# Side-chain substitutions in a nanobody against a glyoxalase-family protein

The target was a glyoxalase/fosfomycin resistance/dioxygenase domain-containing protein from Actinomycetes.

Target sequence: MSLDLIVVYTSRLDACHEFYASLGLTLVRERHGSGPEHYAATLADGTVVELYPARPDRLTGYLRLGLVLAADSPLPRGRHLLTDPDGRSVDVRVG

Starting nanobody, numbered sequentially along the chain: QVQLVESGGGLVQPGGSLRLSCAASGINILVSRVGWYRQAPGKQRELVARSILALPPKYADSVKGRFTISRDNDKSTVYLQMNSLKPEDTAVYYCNIVDFGVLRGGPQDSWGQGTQVTVSS

The predicted pose of the binder on its target:
Amino acid sequence: MSLDLIVVYTSRLDACHEFYASLGLTLVRERHGSGPEHYAATLADGTVVELYPARPDRLTGYLRLGLVLAADSPLPRGRHLLTDPDGRSVDVRVG
Amino acid sequence: QVQLVESGGGLVQPGGSLRLSCAASGINILVSRVGWYRQAPGKQRELVARSILALPPKYADSVKGRFTISRDNDKSTVYLQMNSLKPEDTAVYYCNIVDFGVLRGGPQDSWGQGTQVTVSS
Repeated sequence: MSLDLIVVYTSRLDACHEFYASLGLTLVRERHGSGPEHYAATLADGTVVELYPARPDRLTGYLRLGLVLAADSPLPRGRHLLTDPDGRSVDVRVG
Repeated sequence: QVQLVESGGGLVQPGGSLRLSCAASGINILVSRVGWYRQAPGKQRELVARSILALPPKYADSVKGRFTISRDNDKSTVYLQMNSLKPEDTAVYYCNIVDFGVLRGGPQDSWGQGTQVTVSS
């Protein structure tokens, strides 16, 4: 079993895009059919992460993510516990 | 307790230079978005420059090539180098920091009180 897709629904799409892009995610603008524009990134293991606009009743809400970053990250080696624009915990390990 | 203190504003002639500083206490600027905004009388506050981790700095079109944002993480200080100043750069300049290392209540958005920059002959 492997993770294929995570969709993070947010009312703060531009802020989340900037935050996750700053960590090194290559977020590509996409649109599927008549749906809204959103962002997608494919992780090194093939997992797709999407940032998707949503109304308040469709927000993903609290979520904790663990991300392992390459050693060439601008962050020092080690662990960094961050909070994304929507208040989600993002546990980052570098190296 | 979070405090942002801007300095380095003043009166300068067109074509001159200023360097603004923003000393941040109680904030880990290593894991922050740091930025400068400005507001001229009767106008809305506008982005001048900002910097976040791996992304290239973002600048307002009106200041590209003339202004440079930088930071010294060890001193918790953010800078704005302003060159080739024009009268239209006259404004109150504000330091803004969003600290993504704050775990309770979401990222903390902090603002300084501002420093006046006046470009006039």

Every structure and binding outcome here was computed, and none was measured in an experiment.

## The CDR loops and their target contacts

The first design carried p.Pro107Val in the binder's CDR3, where proline lay against target Thr83, Asp84 and Pro85. In the model, this appeared to leave the binder worse at binding. Valine retained only the Thr83 contact. The proline ring probably both fitted this surface and stiffened the loop, and the starting sequence remained the parent.

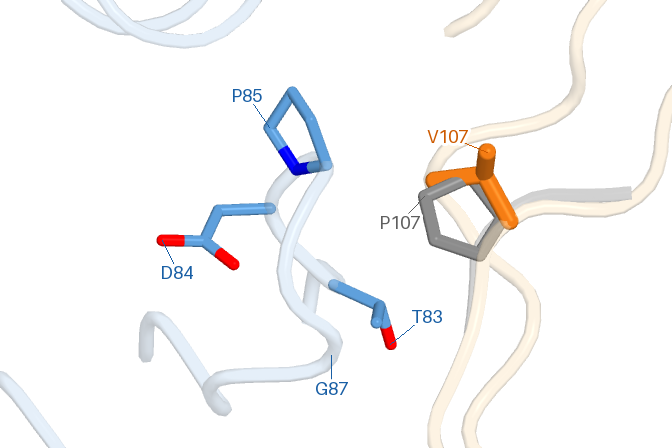
The p.Pro107Val substitution near target Thr83, Asp84 and Pro85, with the old side chain gray, the new one orange and target residues blue. The close-ups each come from a single predicted structure, whose polar contacts are dashed; the discussion ignores those that don't recur across predictions.

The next design combined p.Leu53Tyr in CDR2 with p.Val102Leu in CDR3. The leucine had rested on target Ser22 and Leu75, and the valine's backbone had hydrogen-bonded to target Thr83. If tested, this design would be expected to fall far behind the parent sequence. No reliable binding arrangement emerged. Both replacements were larger, so crowding was plausible at either site.

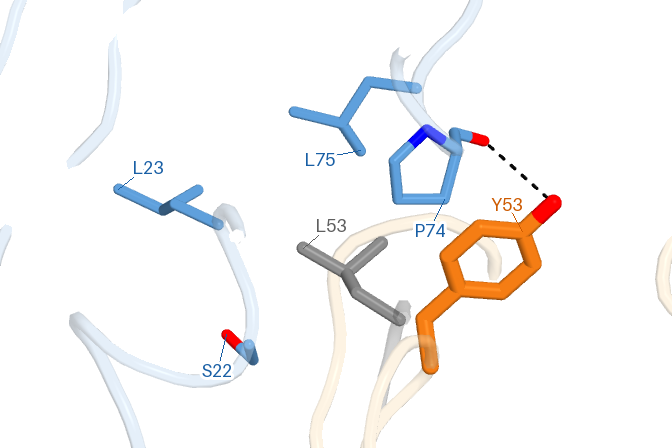
The p.Leu53Tyr substitution beside target Ser22, Leu23, Pro74 and Leu75.

The substitutions p.Arg33Phe and p.Leu103Tyr replaced a CDR1 arginine that formed a salt bridge with target Glu18 and a CDR3 leucine that touched target Leu81. Against the parent sequence, the prediction was much worse, and the binder could not be placed with confidence. Phenylalanine cannot balance a carboxylate's charge, which suggested one cause, although the tyrosine may have contributed.

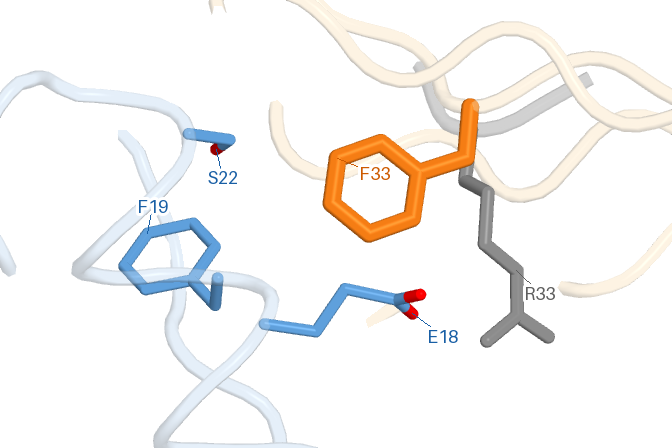
The p.Arg33Phe substitution near target Glu18, Phe19 and Ser22.

Within CDR2, p.Arg50His was paired with p.Leu53Ile. Binder Arg50 had also formed a salt bridge with target Glu18, while binder Leu53 met target Ser22 and Leu75. This variant's predicted grip was looser than before, and its position on the target was uncertain. Histidine is shorter than arginine and mostly neutral, and isoleucine branches nearer the backbone than leucine. Either difference could have mattered.

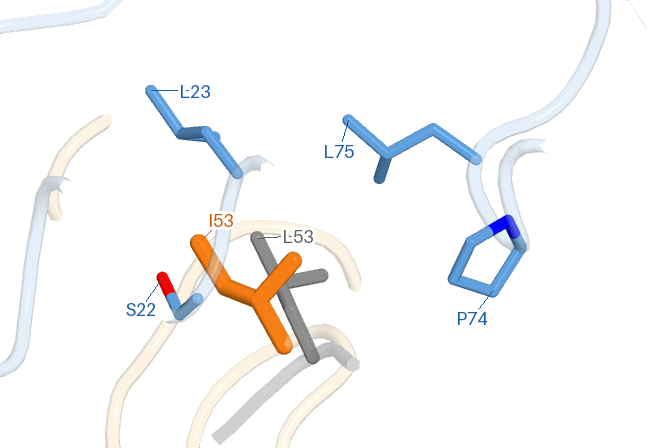
The p.Leu53Ile substitution beside target Ser22, Leu23, Pro74 and Leu75.

Another design joined p.Phe100Trp and p.Pro107Glu in CDR3. The phenylalanine had contacted target Phe19 and Pro85 and shared a backbone hydrogen bond with target Thr83, while the proline covered target Thr83 through Pro85. Computation suggested much poorer binding and gave no dependable complex. Tryptophan may have been too bulky, or glutamate unwelcome near target Asp84 and Asp86. The starting sequence was still the parent.

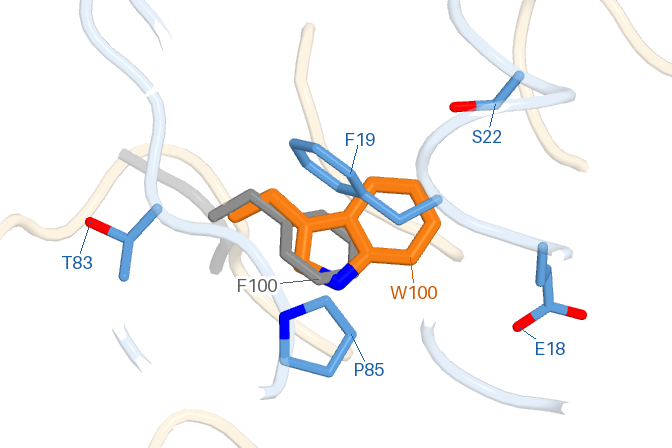
The p.Phe100Trp substitution among target Glu18, Phe19, Ser22, Thr83 and Pro85.

## CDR3 and the target's Asp86 loop

The substitutions p.Asp99Asn and p.Gly106Leu altered positions with little direct contact. Binder Asp99 had no consistent partner, and binder Gly106 only grazed target Thr83 and Gly87. In the model, the pair appeared to improve binding, and this design became the parent sequence.

Binder Leu106 now lay against target Asp86, while Asn99 still had no regular contact. Elsewhere, binder Leu55 reached target Glu18 and binder Val102 settled against target Thr83. The leucine plausibly added buried surface, and removing a negative charge may have suited this acidic region, but the contributions could not be separated.

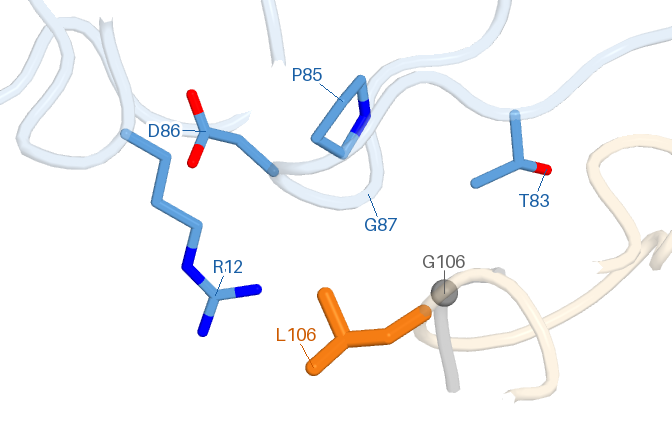
The p.Gly106Leu substitution near target Arg12, Thr83, Pro85, Asp86 and Gly87.

## CDR2 and the target helix

The single substitution p.Ile52Phe changed a binder residue that touched Glu18 and Ser22 on the target helix. In a test, it would be expected to come out ahead of the parent sequence. Phenylalanine kept those contacts and reached target Phe19, while binder Leu53 gained target Pro74. The longer, flat side chain probably filled space beside the target's aromatic ring that isoleucine had left open. This substitution was carried forward.

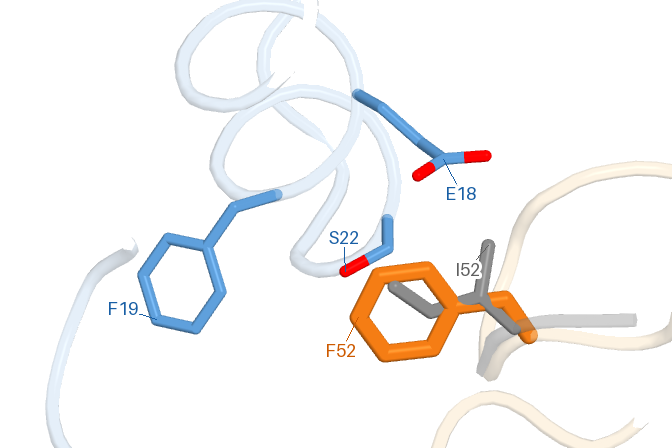
The p.Ile52Phe substitution against target Glu18, Phe19 and Ser22.

Next, p.Leu30Thr accompanied p.Phe52Trp. The CDR1 leucine had contacted target Leu75 and Pro76, and the phenylalanine target Glu18, Phe19 and Ser22. The computed comparison with the parent sequence was unfavorable. Tryptophan kept the same partners, whereas threonine lost Leu75. A polar group at position 30 or excess bulk at position 52 could have been responsible, and neither was retained.

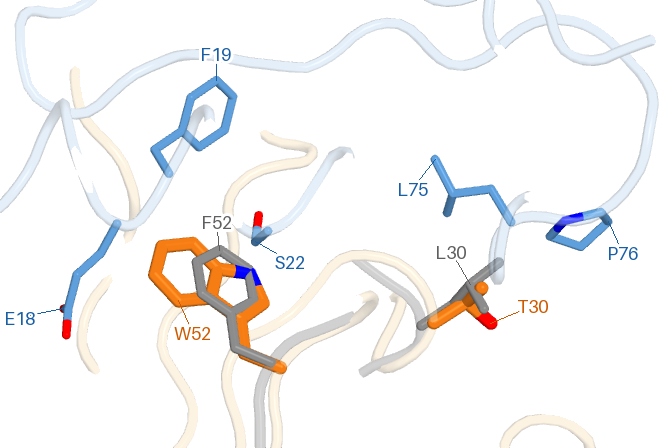
The p.Phe52Trp and p.Leu30Thr substitutions with target Glu18, Phe19, Ser22, Leu75 and Pro76.

The substitution p.Leu55Lys replaced a CDR2 leucine lying on target Ala21 and Ser22. The variant's modelled grip was far looser than before. Lysine touched the same residues, but binder Phe52 lost target Glu18 and binder Leu53 picked up target Leu23. These shifts hardly explained so large a decline. Possibly the small, uncharged patch was better covered by a branched hydrocarbon than by a flexible, charged chain.

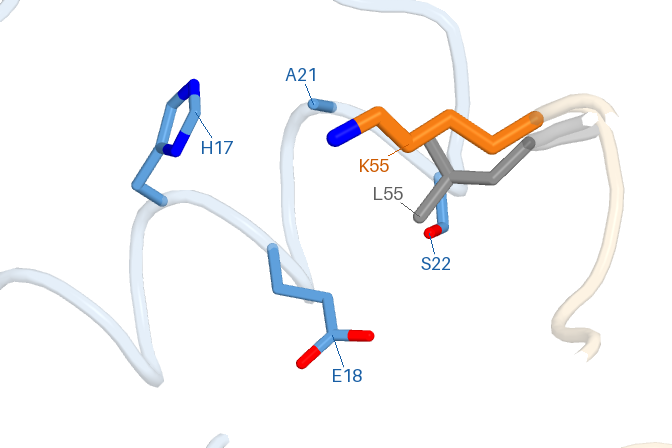
The p.Leu55Lys substitution near target His17, Glu18, Ala21 and Ser22.

A further design combined p.Phe52Leu and p.Ala54Trp. The phenylalanine had met target Glu18, Phe19 and Ser22, while the alanine touched target Pro74 and made a backbone hydrogen bond with Ser22. The calculation suggested poorer binding, so the parent sequence stood.

Tryptophan preserved the hydrogen bond and spread over target Ser22, Leu23, Gly24, Ser73 and Pro74, but leucine no longer reached Phe19. The broader contact may have failed to repay that loss, or may itself have introduced strain.

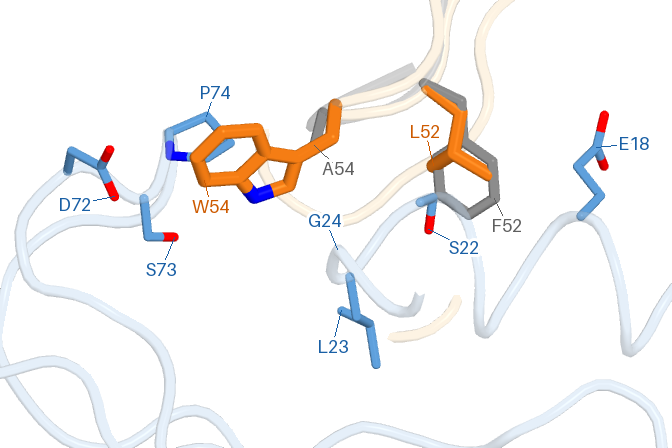
The p.Ala54Trp and p.Phe52Leu substitutions near target Glu18, Ser22, Leu23, Gly24, Ser73 and Pro74.

## The target's acidic side chains

The substitutions p.Arg50Lys and p.Leu106Ile changed a binder arginine paired with target Glu18 and a binder leucine resting on target Asp86. In the model, they appeared to make a better binder, and both entered the parent sequence. Lysine maintained the salt bridge and isoleucine the Asp86 contact. The unchanged partners did not explain the gain, which may have reflected a better fit at either position.

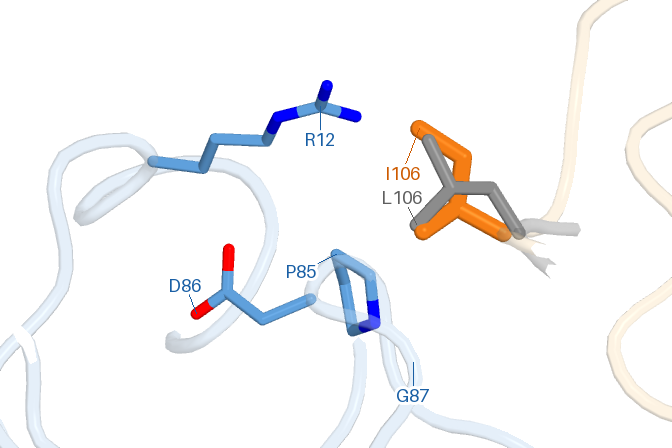
The p.Leu106Ile substitution near target Arg12, Pro85, Asp86 and Gly87.

Then p.Arg33Gln was combined with p.Leu53Ile. The arginine had bridged to target Glu18, and the leucine now spanned target Ser22, Pro74 and Leu75. If tested, this design would be predicted to trail the parent sequence by a wide margin.

Glutamine only brushed Glu18 and isoleucine lost Pro74, although binder Leu103 gained contact with target Leu81. Glutamine is polar but uncharged, so the missing salt bridge was a likely cost, perhaps compounded by the isoleucine.

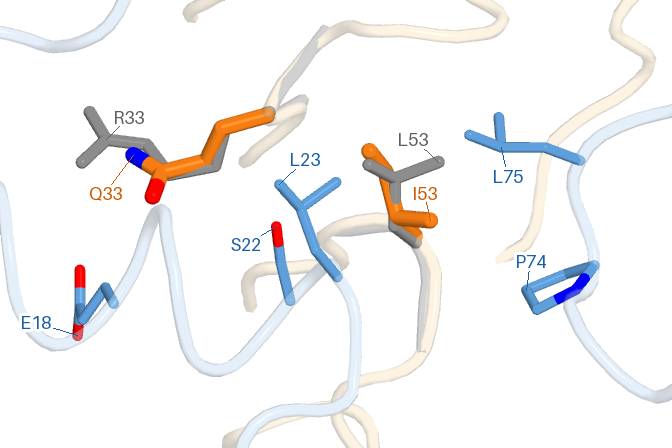
The p.Leu53Ile and p.Arg33Gln substitutions with target Glu18, Ser22, Leu23, Pro74 and Leu75.

## Nonpolar contacts along the target's strand and loops

In CDR3, p.Phe100Leu was paired with p.Val102Ile. The phenylalanine had touched target Phe19 and Pro85, the valine had touched target Thr83, and both had hydrogen-bonded to Thr83 through their backbones. The computed result was far worse than for the parent sequence, with no trustworthy placement of the binder. Losing the aromatic ring or enlarging the valine may have disturbed the loop's alignment with the target strand.

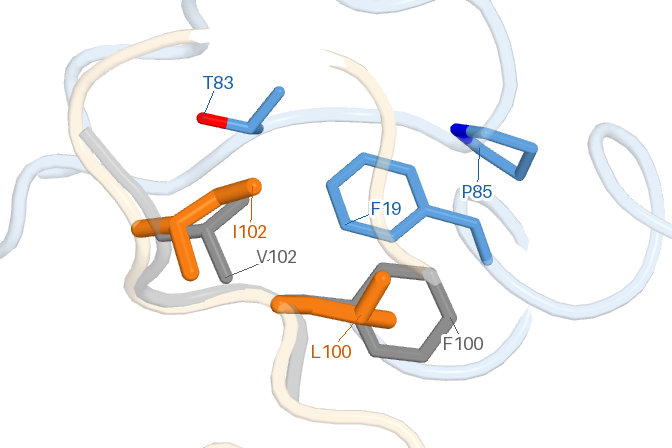
The p.Phe100Leu and p.Val102Ile substitutions near target Phe19, Thr83 and Pro85.

The substitutions p.Leu30Val and p.Leu103Met replaced one binder leucine lying on target Leu75 and Pro76 and another that now only skimmed target Leu81. The predicted grip was about as tight as before, and the parent sequence was kept. Valine lost Leu75, while methionine made fuller contact with Leu81. Either both positions tolerated these nonpolar replacements, or a loss and a gain cancelled.

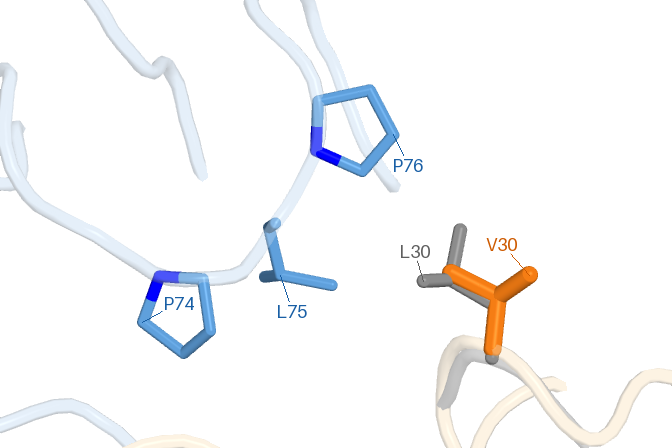
The p.Leu30Val substitution beside target Pro74, Leu75 and Pro76.

The lone substitution p.Leu53Ser changed the CDR2 residue that contacted target Ser22, Pro74 and Leu75. Modelling suggested much poorer binding. Serine stayed against Ser22 and formed a hydrogen bond to its backbone, but it reached neither Pro74 nor Leu75, and binder Leu30 also lost Leu75. The new bond apparently could not compensate for breaking up this hydrophobic cluster.

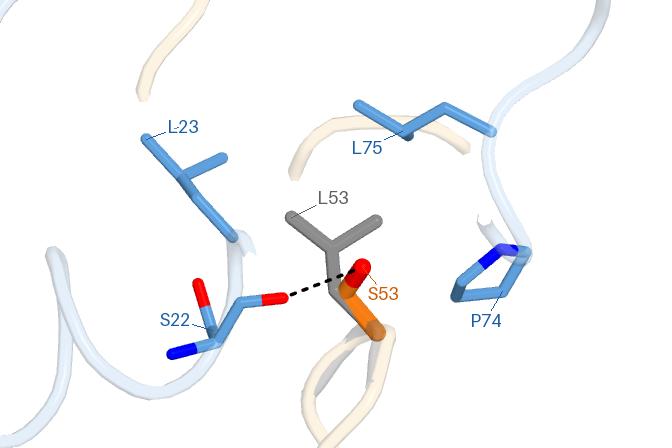
The p.Leu53Ser substitution beside target Ser22, Leu23, Pro74 and Leu75.

## CDR3 and the charged contacts

The substitutions p.Gly101Lys and p.Ile106Lys replaced a binder glycine that grazed target Leu81 and the isoleucine against target Asp86. In the model, they appeared to weaken binding relative to the parent sequence.

Binder Lys101 only brushed target Leu81 and Leu82, and binder Lys106 touched Asp86 without forming a salt bridge. The charges may have shed water for little return, or the loop may have needed glycine's flexibility.

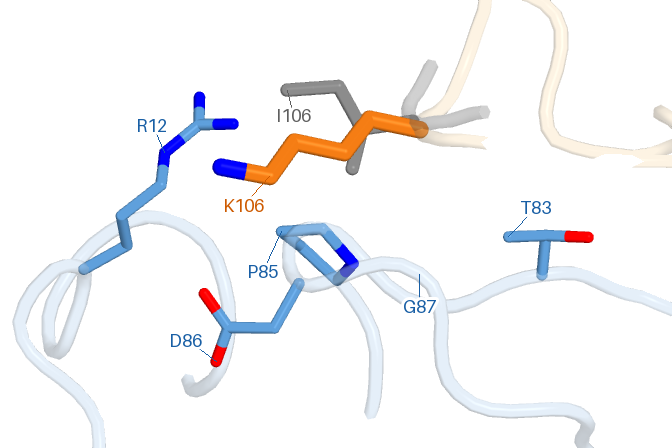
The p.Ile106Lys substitution near target Arg12, Thr83, Pro85, Asp86 and Gly87.

The substitution p.Arg33Tyr was combined with p.Val102Ile. The arginine had paired with target Glu18, while the valine lay against target Thr83 and hydrogen-bonded to it through the backbone. In a test, this design would be expected to finish far behind the parent sequence. No convincing complex was obtained. Tyrosine could not supply the positive charge, but the isoleucine had also appeared in an earlier unfavorable design, so the cause remained shared or unresolved.

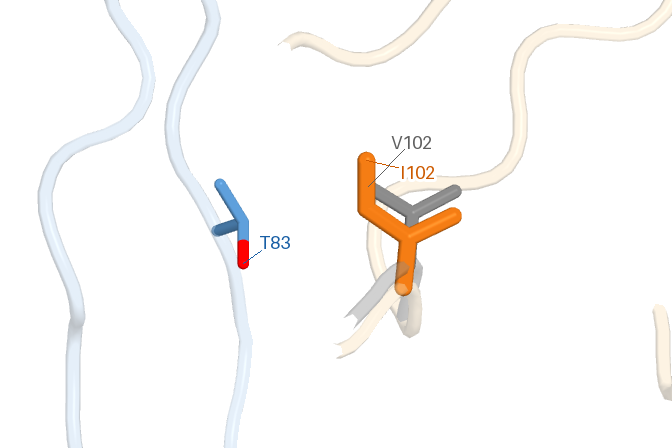
The p.Val102Ile substitution beside target Thr83.

## What the target wants from a binder

The best design carried p.Arg50Lys, p.Ile52Phe, p.Asp99Asn and p.Gly106Ile. It was predicted to bind far better than the starting nanobody, with a confidently modelled interface.

Final sequence: QVQLVESGGGLVQPGGSLRLSCAASGINILVSRVGWYRQAPGKQRELVAKSFLALPPKYADSVKGRFTISRDNDKSTVYLQMNSLKPEDTAVYYCNIVNFGVLRGIPQDSWGQGTQVTVSS

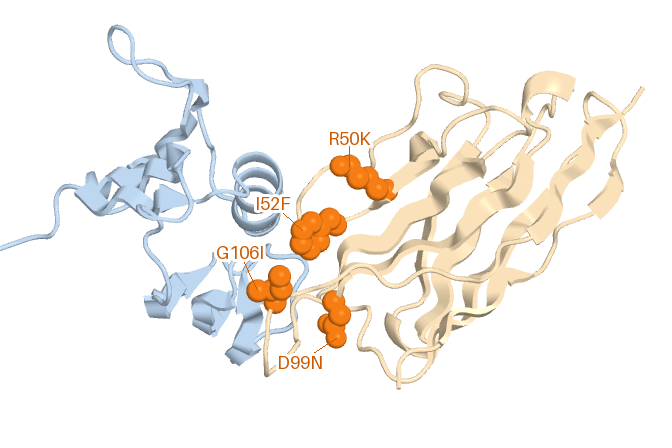
The final complex, with the target pale blue, the binder pale orange and side chains that differ from the start shown as orange spheres.

On the target helix, the predictions favored positive charges facing Glu18, supplied by binder Arg33 and Lys50, and a phenylalanine at binder position 52 that reached target Phe19. They also favored leucines at binder positions 53 and 55, covering target Ala21, Ser22, Pro74 and Leu75. Binder Ala54 anchored this loop through a backbone hydrogen bond, and nonpolar binder residues 30 and 31 extended the contact to target Pro76 and Leu82.

Along the target strand and the adjoining loop, the favored arrangement kept binder Phe100 and Val102 hydrogen-bonded to target Thr83, with binder Pro107 over target Thr83 through Pro85. A branched hydrophobic residue at binder position 106 covered target Asp86, and it came with a neutral asparagine at position 99.

The clearest substitutions to avoid, each modelled alone, were serine at binder position 53, lysine at 55 and valine at 107. Paired substitutions argued more tentatively against removing the charge at 33 or 50, resizing residues 100 and 102, or adding lysines to CDR3. Overall, the predictions favored keeping the salt bridges to target Glu18 and surrounding them with closely fitted nonpolar side chains.